# Stepwise replacements in a nanobody against a Pontibacter STAS/SEC14 protein

The target was a STAS/SEC14 domain-containing protein from Pontibacter.

Target sequence: MVLSSTPYHHVEYYQPHNVIVSQWYGACSSEEYREALYTFLNFVRSNNVPYAISDRRMLPSISLEDLEWTLDEYLEDFCKLPLKRYAFINSFDPVAEKQIQQLIEREKQLPFPFKIKVFQDLTSAYRWVLEEDEV

Starting nanobody: EVQLVESGGGLVQPGRSLTLSCAASGFTVSGVFMGWYRQAPGKQRELVAAIFGEYTIYADSVKGRFTISRDNAKNSIYLQMNSLRPEDTALYYCAAEVEKPEYDPYWGQGTQVTVSS

Modelled complex:
């Protein structure tokens, strides 16, 4: 089920596996970036989605203002989501990759109720988010 | 049946150019994440360039020298390689993420590019 599709962002929910996949395809305005993040957040929260993948391979670097907003405001809501596993896929752009590293470092300072892991490809990320929990 | 067929590789001198082609069948290349990867002997396969929708991205080592493009009418992607260097020597692969939701890529057989004096 396609939840959102724009020239820069595609969000799809795969109901049989309860996984949401968010894919980025280039730059967008600050308003578009922030709206896309809250569209994802609102769907996960409203539907109690356990697994999510953020595919940032084609995401260029964002502005300093948007990075600070993400770190200082968005992550506060993000850490409260009912996720079990969340996968980042690193950007191919080196500057954007460094921004992802900053996000991960800030996330380590928050009490997350779910697991976060970084991947280089969608195949590995998809397999990991669907791994069975140890009993 | 999904197939990817690379062509255009060869032996060239440093500073010269090559164009690689990847002809796709069994799917439409528009709206599919596609890329060029390369693998040199004894090294891991690495991304060279990727295209999805209207956006392209490049490895740092090839920025400004290589250009990926898509021709929807020919159902193909291309890699224009300019100012070739000996370190560009590798087997070049075309890849496409056709299947969902698993996103396992299809790979071509590869085309060899050798840059030497």
């Amino acid at each position: 089920m396609v939840l959102s599709s724009t020239p820069y962002h595609h969000v799809e929910y795969y109901q049989p596996h309860n996984v949401i996949v968010s894919q980025w395809y280039g730059a967008c305005s600050s308003e578009e970036y922030r709206e896309a993040l809250y569209t994802f957040l609102n769907f996960v929260r409203s539907n109690n989605v356990p697994y999510a993948i953020s595919d940032r391979r084609m995401l260029p670097s964002i502005s300093l203002e948007d990075l600070e907003w993400t770190l200082d405001e968005y992550l506060e809501d993000f850490c409260k989501l009912p996720l079990k596993r969340y996968a980042f896929i690193n950007s191919f752009d080196p500057v954007a990759e460094k921004q992802i590293q900053q996000l991960i470092e800030r996330e380590k300072q928050l009490p997350f109720p779910f697991k976060i892991k970084v991947f280089q490809d969608l195949t590995s990320a998809y397999r990991w988010v669907l791994e069975e929990d140890e009993v | 049946e999904v197939q990817l067929v690379e062509s255009g590789g060869g032996l060239v001198q440093p500073g010269r150019s090559l164009t690689l082609s990847c002809a796709a069948s069994g799917f439409t290349v528009s709206g599919v994440f596609m890329g060029w990867y390369r693998q040199a002997p004894g090294k891991q396969r690495e991304l060279v360039a990727a295209i999805f929708g209207e956006y392209t991205i490049y490895a740092d080592s090839v920025k400004g020298r290589f250009t990926i493009s898509r021709d929807n009418a020919k159902n193909s992607i291309y890699l224009q390689m300019n100012s070739l260097r000996p370190e560009d020597t590798a087997l070049y692969y075309c890849a496409a993420e056709v299947e969902k939701p698993e996103y396992d890529p299809y790979w071509g057989q590869g085309t060899q590019v050798t840059v030497s004096s």

All structures and binding effects were computed, not measured, and may be mistaken.

## Step 1

Binder Y55, in CDR2, lay against target Y25, G26 and M58. After Y to A at position 55, predicted binding improved, and this design became the template. The alanine reached only target Y25, so the ring's bulk may have cost more than its contacts returned.

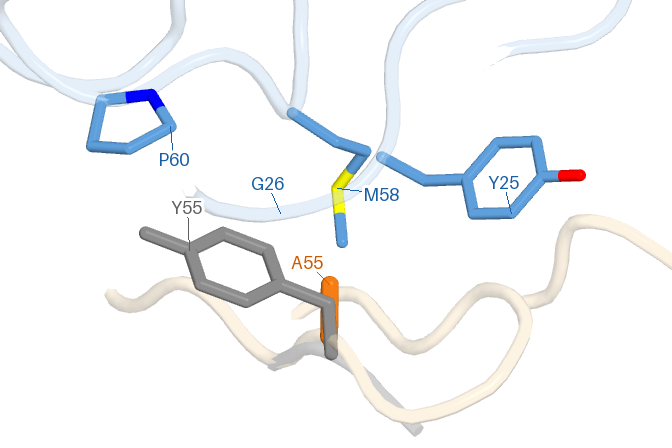
Y to A at position 55 near target Y25, G26 and M58, with the old side chain gray, the new one orange and target residues blue. Each close-up shows one of several predicted models, with close polar atoms joined by dashes; a bond that most other predictions lack is treated as absent in the text.

## Step 2

F to S at position 33, in CDR1, accompanied A to Y at position 55. F33 had touched target R57, M58 and F92, and A55 target Y25. Computed affinity fell sharply, and the template stood. No reliable binding pose emerged, leaving the serine's share of the loss unknown.

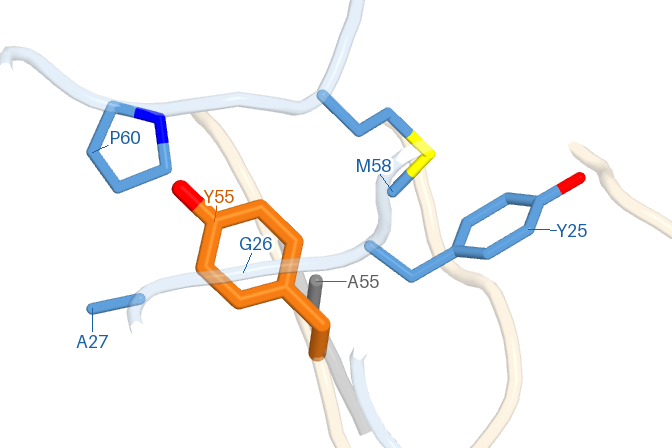
A to Y at position 55 near target Y25, G26 and M58.

## Step 3

Binder Y103, in CDR3, hydrogen-bonded to target Y14 and rested against Y14, V21 and L122. The model suggested that Y to I at position 103 lowered affinity, and it was dropped. Isoleucine kept target L122 and a backbone hydrogen bond to T123, while binder K100 lost its salt bridge to target E12. A branched chain probably covered this patch less well than a ring.

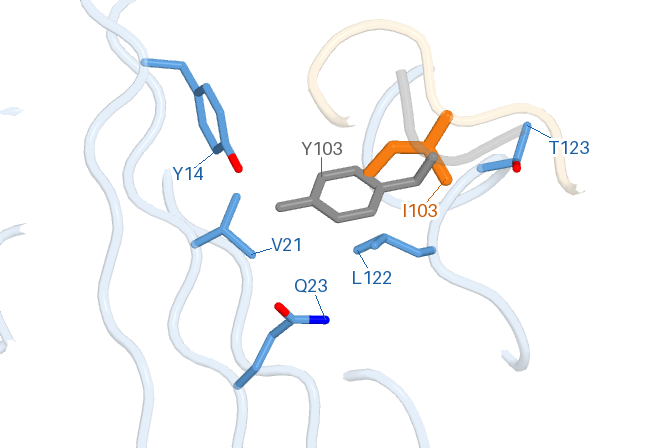
Y to I at position 103 near target Y14, V21 and L122.

## Step 4

I to W at position 51 came with P to F at position 101. I51 had grazed target M58, and P101 had met target Y14 and Y126. Predicted binding was greatly reduced, and neither replacement was kept. The complex could not be placed reliably, so contacts offered no explanation.

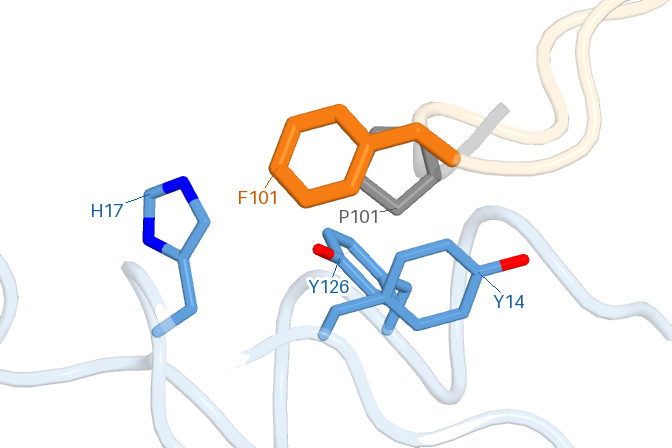
P to F at position 101 near target Y14, H17 and Y126.

## Step 5

This step combined F to Y at position 33, I to W at position 57, E to D at position 97 and D to L at position 104. On the target, the old phenylalanine had touched R57, M58 and F92, and the isoleucine M58, F92 and D93. The glutamate had formed a salt bridge with R57, and the aspartate a hydrogen bond with T123.

Modelled affinity decreased steeply, leaving the template in place. The nanobody shifted, its W57 reached only target F92, and the salt bridge to target E12 and hydrogen bond to Y14 disappeared. The shift may have been responsible, but no single replacement could be blamed.

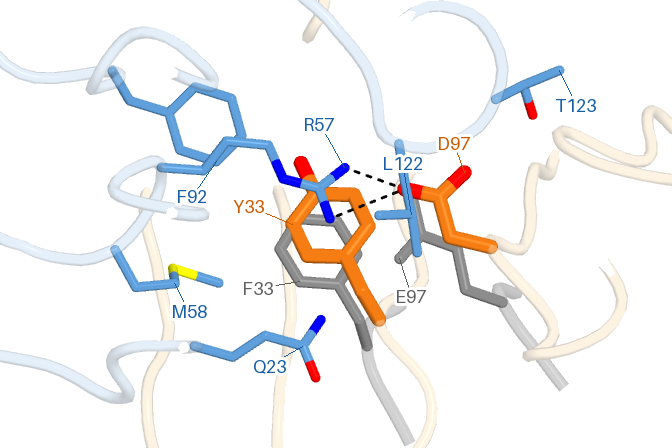
F to Y at position 33 and E to D at position 97 near target R57, M58, F92 and L122.

## Step 6

P to E at position 101 was paired with Y to F at position 103. P101 had touched target Y14 and Y126, and Y103 target Y14, V21, L122 and T123. The model put affinity lower than before, and the pair was discarded. Binder E101 found no lasting partner, while F103 stayed against target Y14 without the hydrogen bond. Either loss could have mattered.

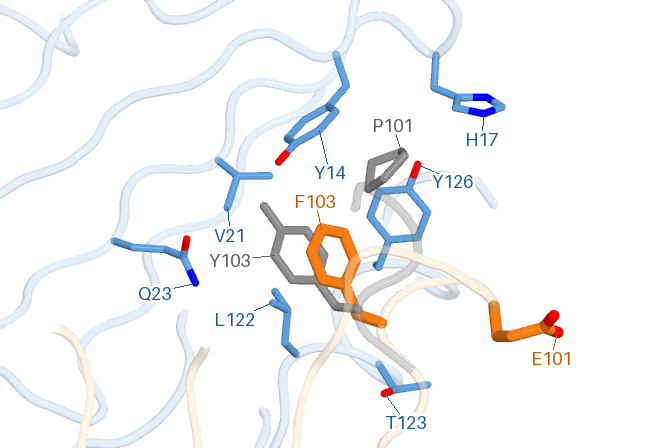
P to E at position 101 and Y to F at position 103 near target Y14, L122 and Y126.

## Step 7

G to R at position 53 joined Y to F at position 103. G53 had lacked a stable contact, while Y103 had met target Y14, V21, L122 and T123. Predicted binding improved, and both replacements entered the template. Binder R53 hydrogen-bonded to target H10 and lay along Y25, and binder F103 kept the tyrosine's neighbours without its bond to Y14. The arginine's reach plausibly helped, though this step did not isolate it.

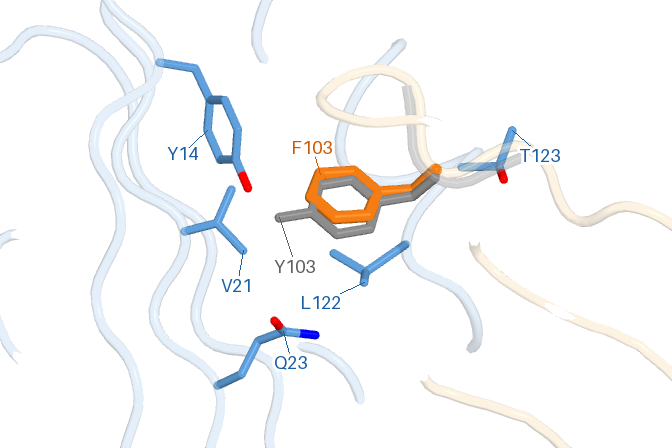
Y to F at position 103 near target Y14, V21 and L122.

## Step 8

Binder P101 sat against target Y14 and Y126. Following P to F at position 101, computed affinity dropped far below that of the template, which was retained. The new ring met target Y14 and H17, while binder F103 left target Y14, V21 and L122 for Y126 and R127. Proline may have held the loop in a shape that seated F103.

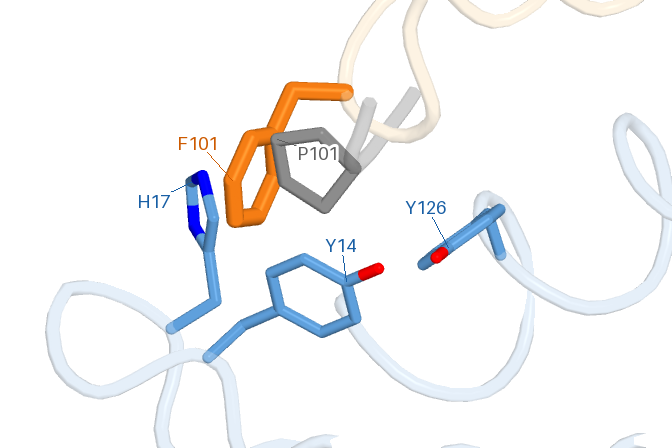
P to F at position 101 near target Y14, H17 and Y126.

## Step 9

In this template, binder D104 only brushed target T123 and R127. The model suggested that D to H at position 104 left affinity about where it was, so the template stayed. Histidine likewise skimmed target T123, probably too lightly to matter.

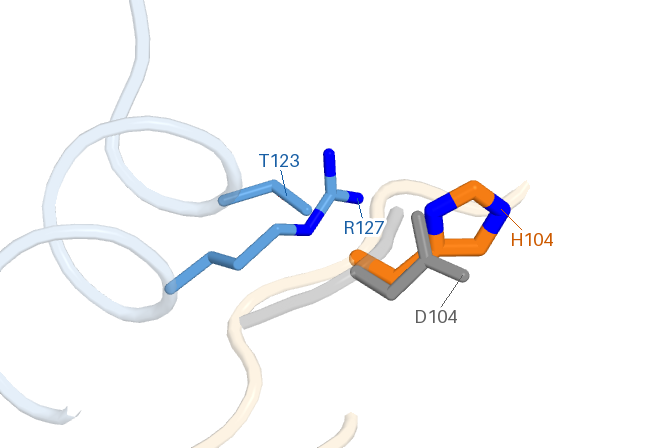
D to H at position 104 near target T123 and R127.

## Step 10

P to W at position 101 replaced the proline beside target Y14 and Y126. Predicted binding was reduced, and the proline remained. Tryptophan touched target E12, Y14 and V21 and made a backbone hydrogen bond to Y126, but binder F103 again lost target Y14 and V21. The added contacts perhaps explained why it cost less than phenylalanine had.

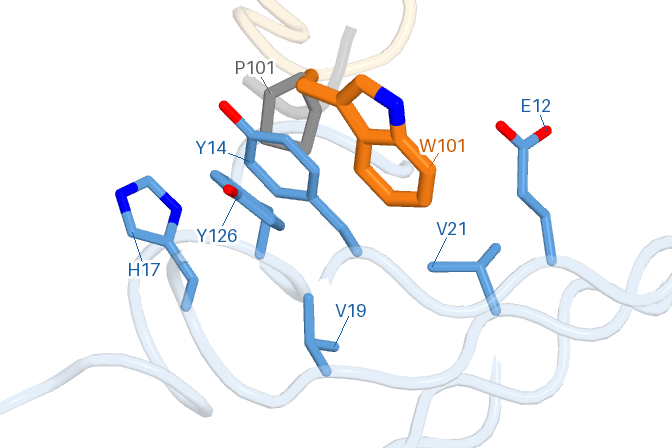
P to W at position 101 near target E12, Y14, V21 and Y126.

## Step 11

The replacements were F to Q at position 33, E to F at position 99, D to H at position 104 and P to L at position 105. F33 had covered target R57, M58 and F92. Binder E99 had no regular partner, and D104 and P105 had grazed the target around T123. Expected affinity increased, and all four were carried forward.

Binder F99 took over target Y14 and Y126 from P101, and the L105 backbone hydrogen-bonded to target T123. Q33 kept only target R57, while binder A50 picked up target M58 and F92. Binder H104 remained marginal. The new ring and backbone bond were plausible contributors, but neither was tested alone.

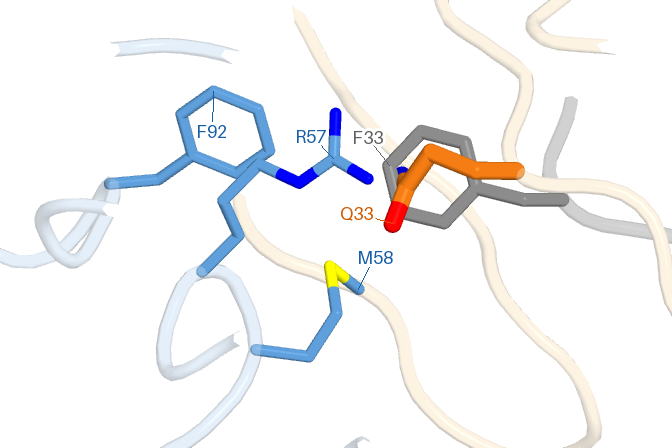
F to Q at position 33 near target R57, M58 and F92.

## Step 12

Binder A55 now touched target Y25 and M58. By the model's estimate, A to V at position 55 left affinity roughly level, and alanine was retained. Valine also reached target G26, suggesting room for a modest side chain but little reward for it.

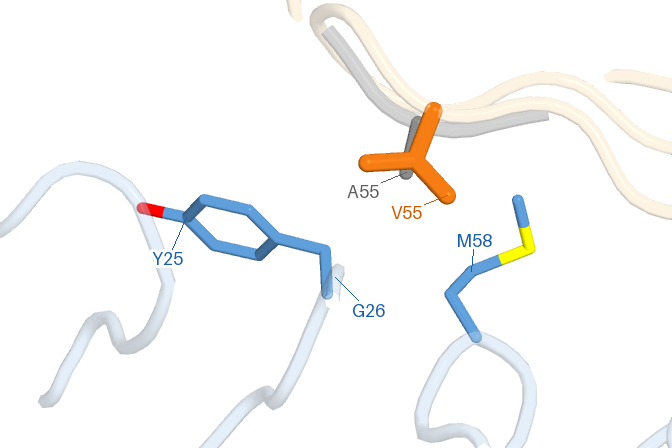
A to V at position 55 near target Y25, G26 and M58.

## Step 13

Binder F103 nestled among target Y14, L122 and Y126. After F to Q at position 103, predicted binding was much weaker, and the template held. Glutamine touched only target L122 and T123, and binder F99 also lost target Y14. A flexible polar chain apparently could not sustain this aromatic cluster.

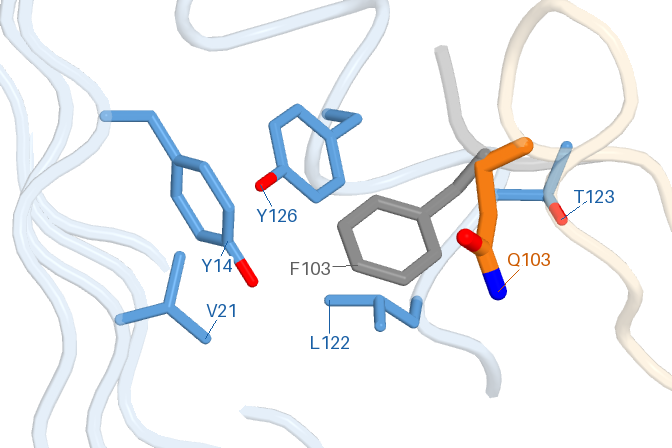
F to Q at position 103 near target Y14, L122, T123 and Y126.

## Step 14

Binder Q33 leaned on target R57. Following Q to R at position 33, computed affinity decreased greatly, and glutamine stayed. The new arginine put a positive charge beside target R57, and binder A50 and E97 lost contacts. Charge repulsion was the likely cause.

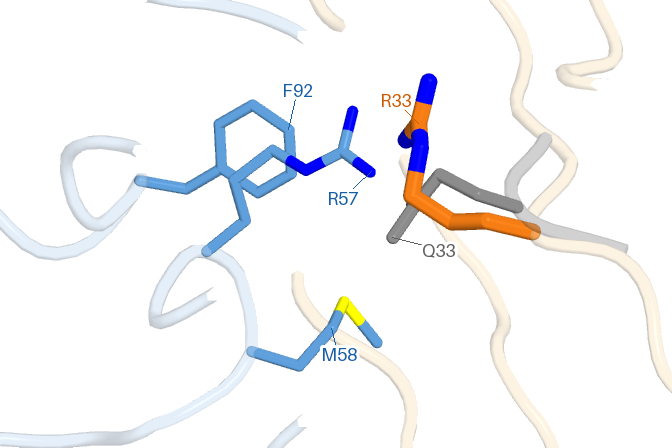
Q to R at position 33 near target R57, M58 and F92.

## Step 15

Binder F52 contacted target Q23, Y25 and M58. The model suggested that F to S at position 52 raised affinity, and the result became the template. Serine kept target Y25 and M58. Binder R53 gained a hydrogen bond to the backbone of target T6, and the H104 backbone gained one to target T123. Removing the ring may have let the loops settle more favorably.

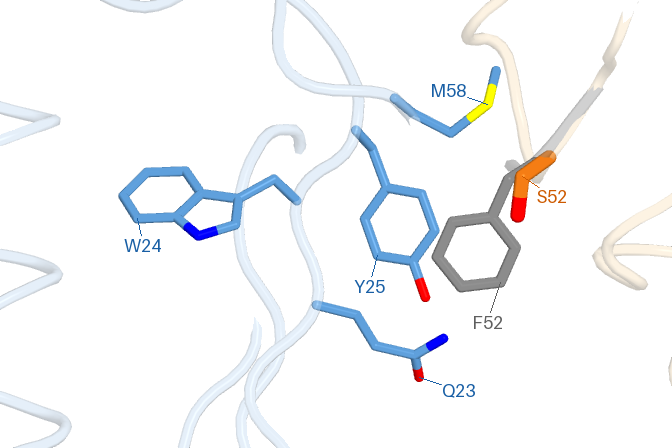
F to S at position 52 near target Q23, Y25 and M58.

## Step 16

Binder R53 hydrogen-bonded to target T6 and H10 and lay against H10 and Y25. After R to E at position 53, predicted binding was severely reduced, and the replacement was rejected. Glutamate made no persistent contact, probably because it lacked arginine's length and hydrogen-bond donors.

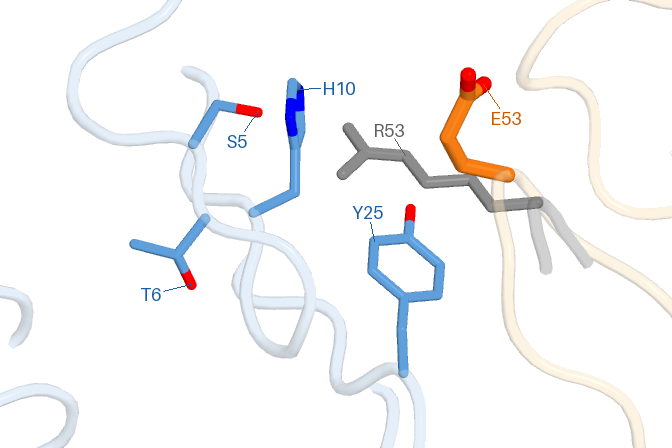
R to E at position 53 near target T6, H10 and Y25.

## The resulting design

The best design came from step 15 and was predicted to bind far better than the starting nanobody. It differed by carrying Q33, S52, R53, A55, F99, F103, H104 and L105.

Final sequence: EVQLVESGGGLVQPGRSLTLSCAASGFTVSGVQMGWYRQAPGKQRELVAAISREATIYADSVKGRFTISRDNAKNSIYLQMNSLRPEDTALYYCAAEVFKPEFHLYWGQGTQVTVSS

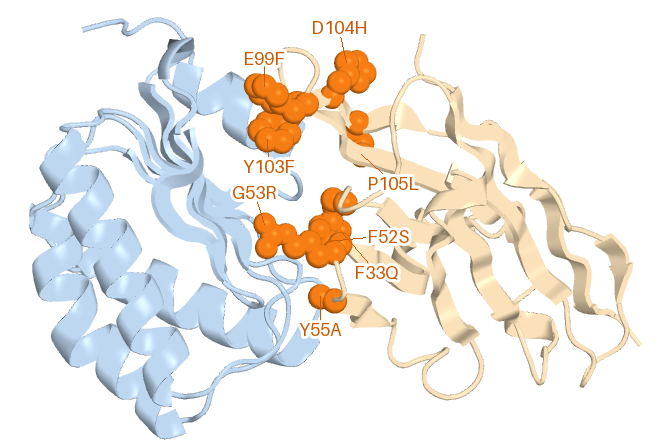
The final complex, with the target pale blue, the binder pale orange and side chains that differ from the start as orange spheres.

## What the predictions favored

In CDR2, the predictions favored arginine at position 53, reaching target T6, H10 and Y25, with small side chains at 52 and 55 beside target Y25 and M58. Nonpolar binder L47, A50 and I57 covered the target's M58 and F92 patch. Facing target R57, the best design had neutral Q33 and a salt bridge from E97.

In CDR3, they favored an aromatic ring at 103 against target Y14, L122 and Y126, and proline at 101, apparently for loop shape. Binder F99 extended the aromatic cluster, although its own contribution was not isolated. Positions 104 and 105 held target T123 through their backbones.

The predictions argued against a positive charge at binder position 33, glutamate at 53, bulky rings at 52, 55 or 101, and loss of the ring at 103.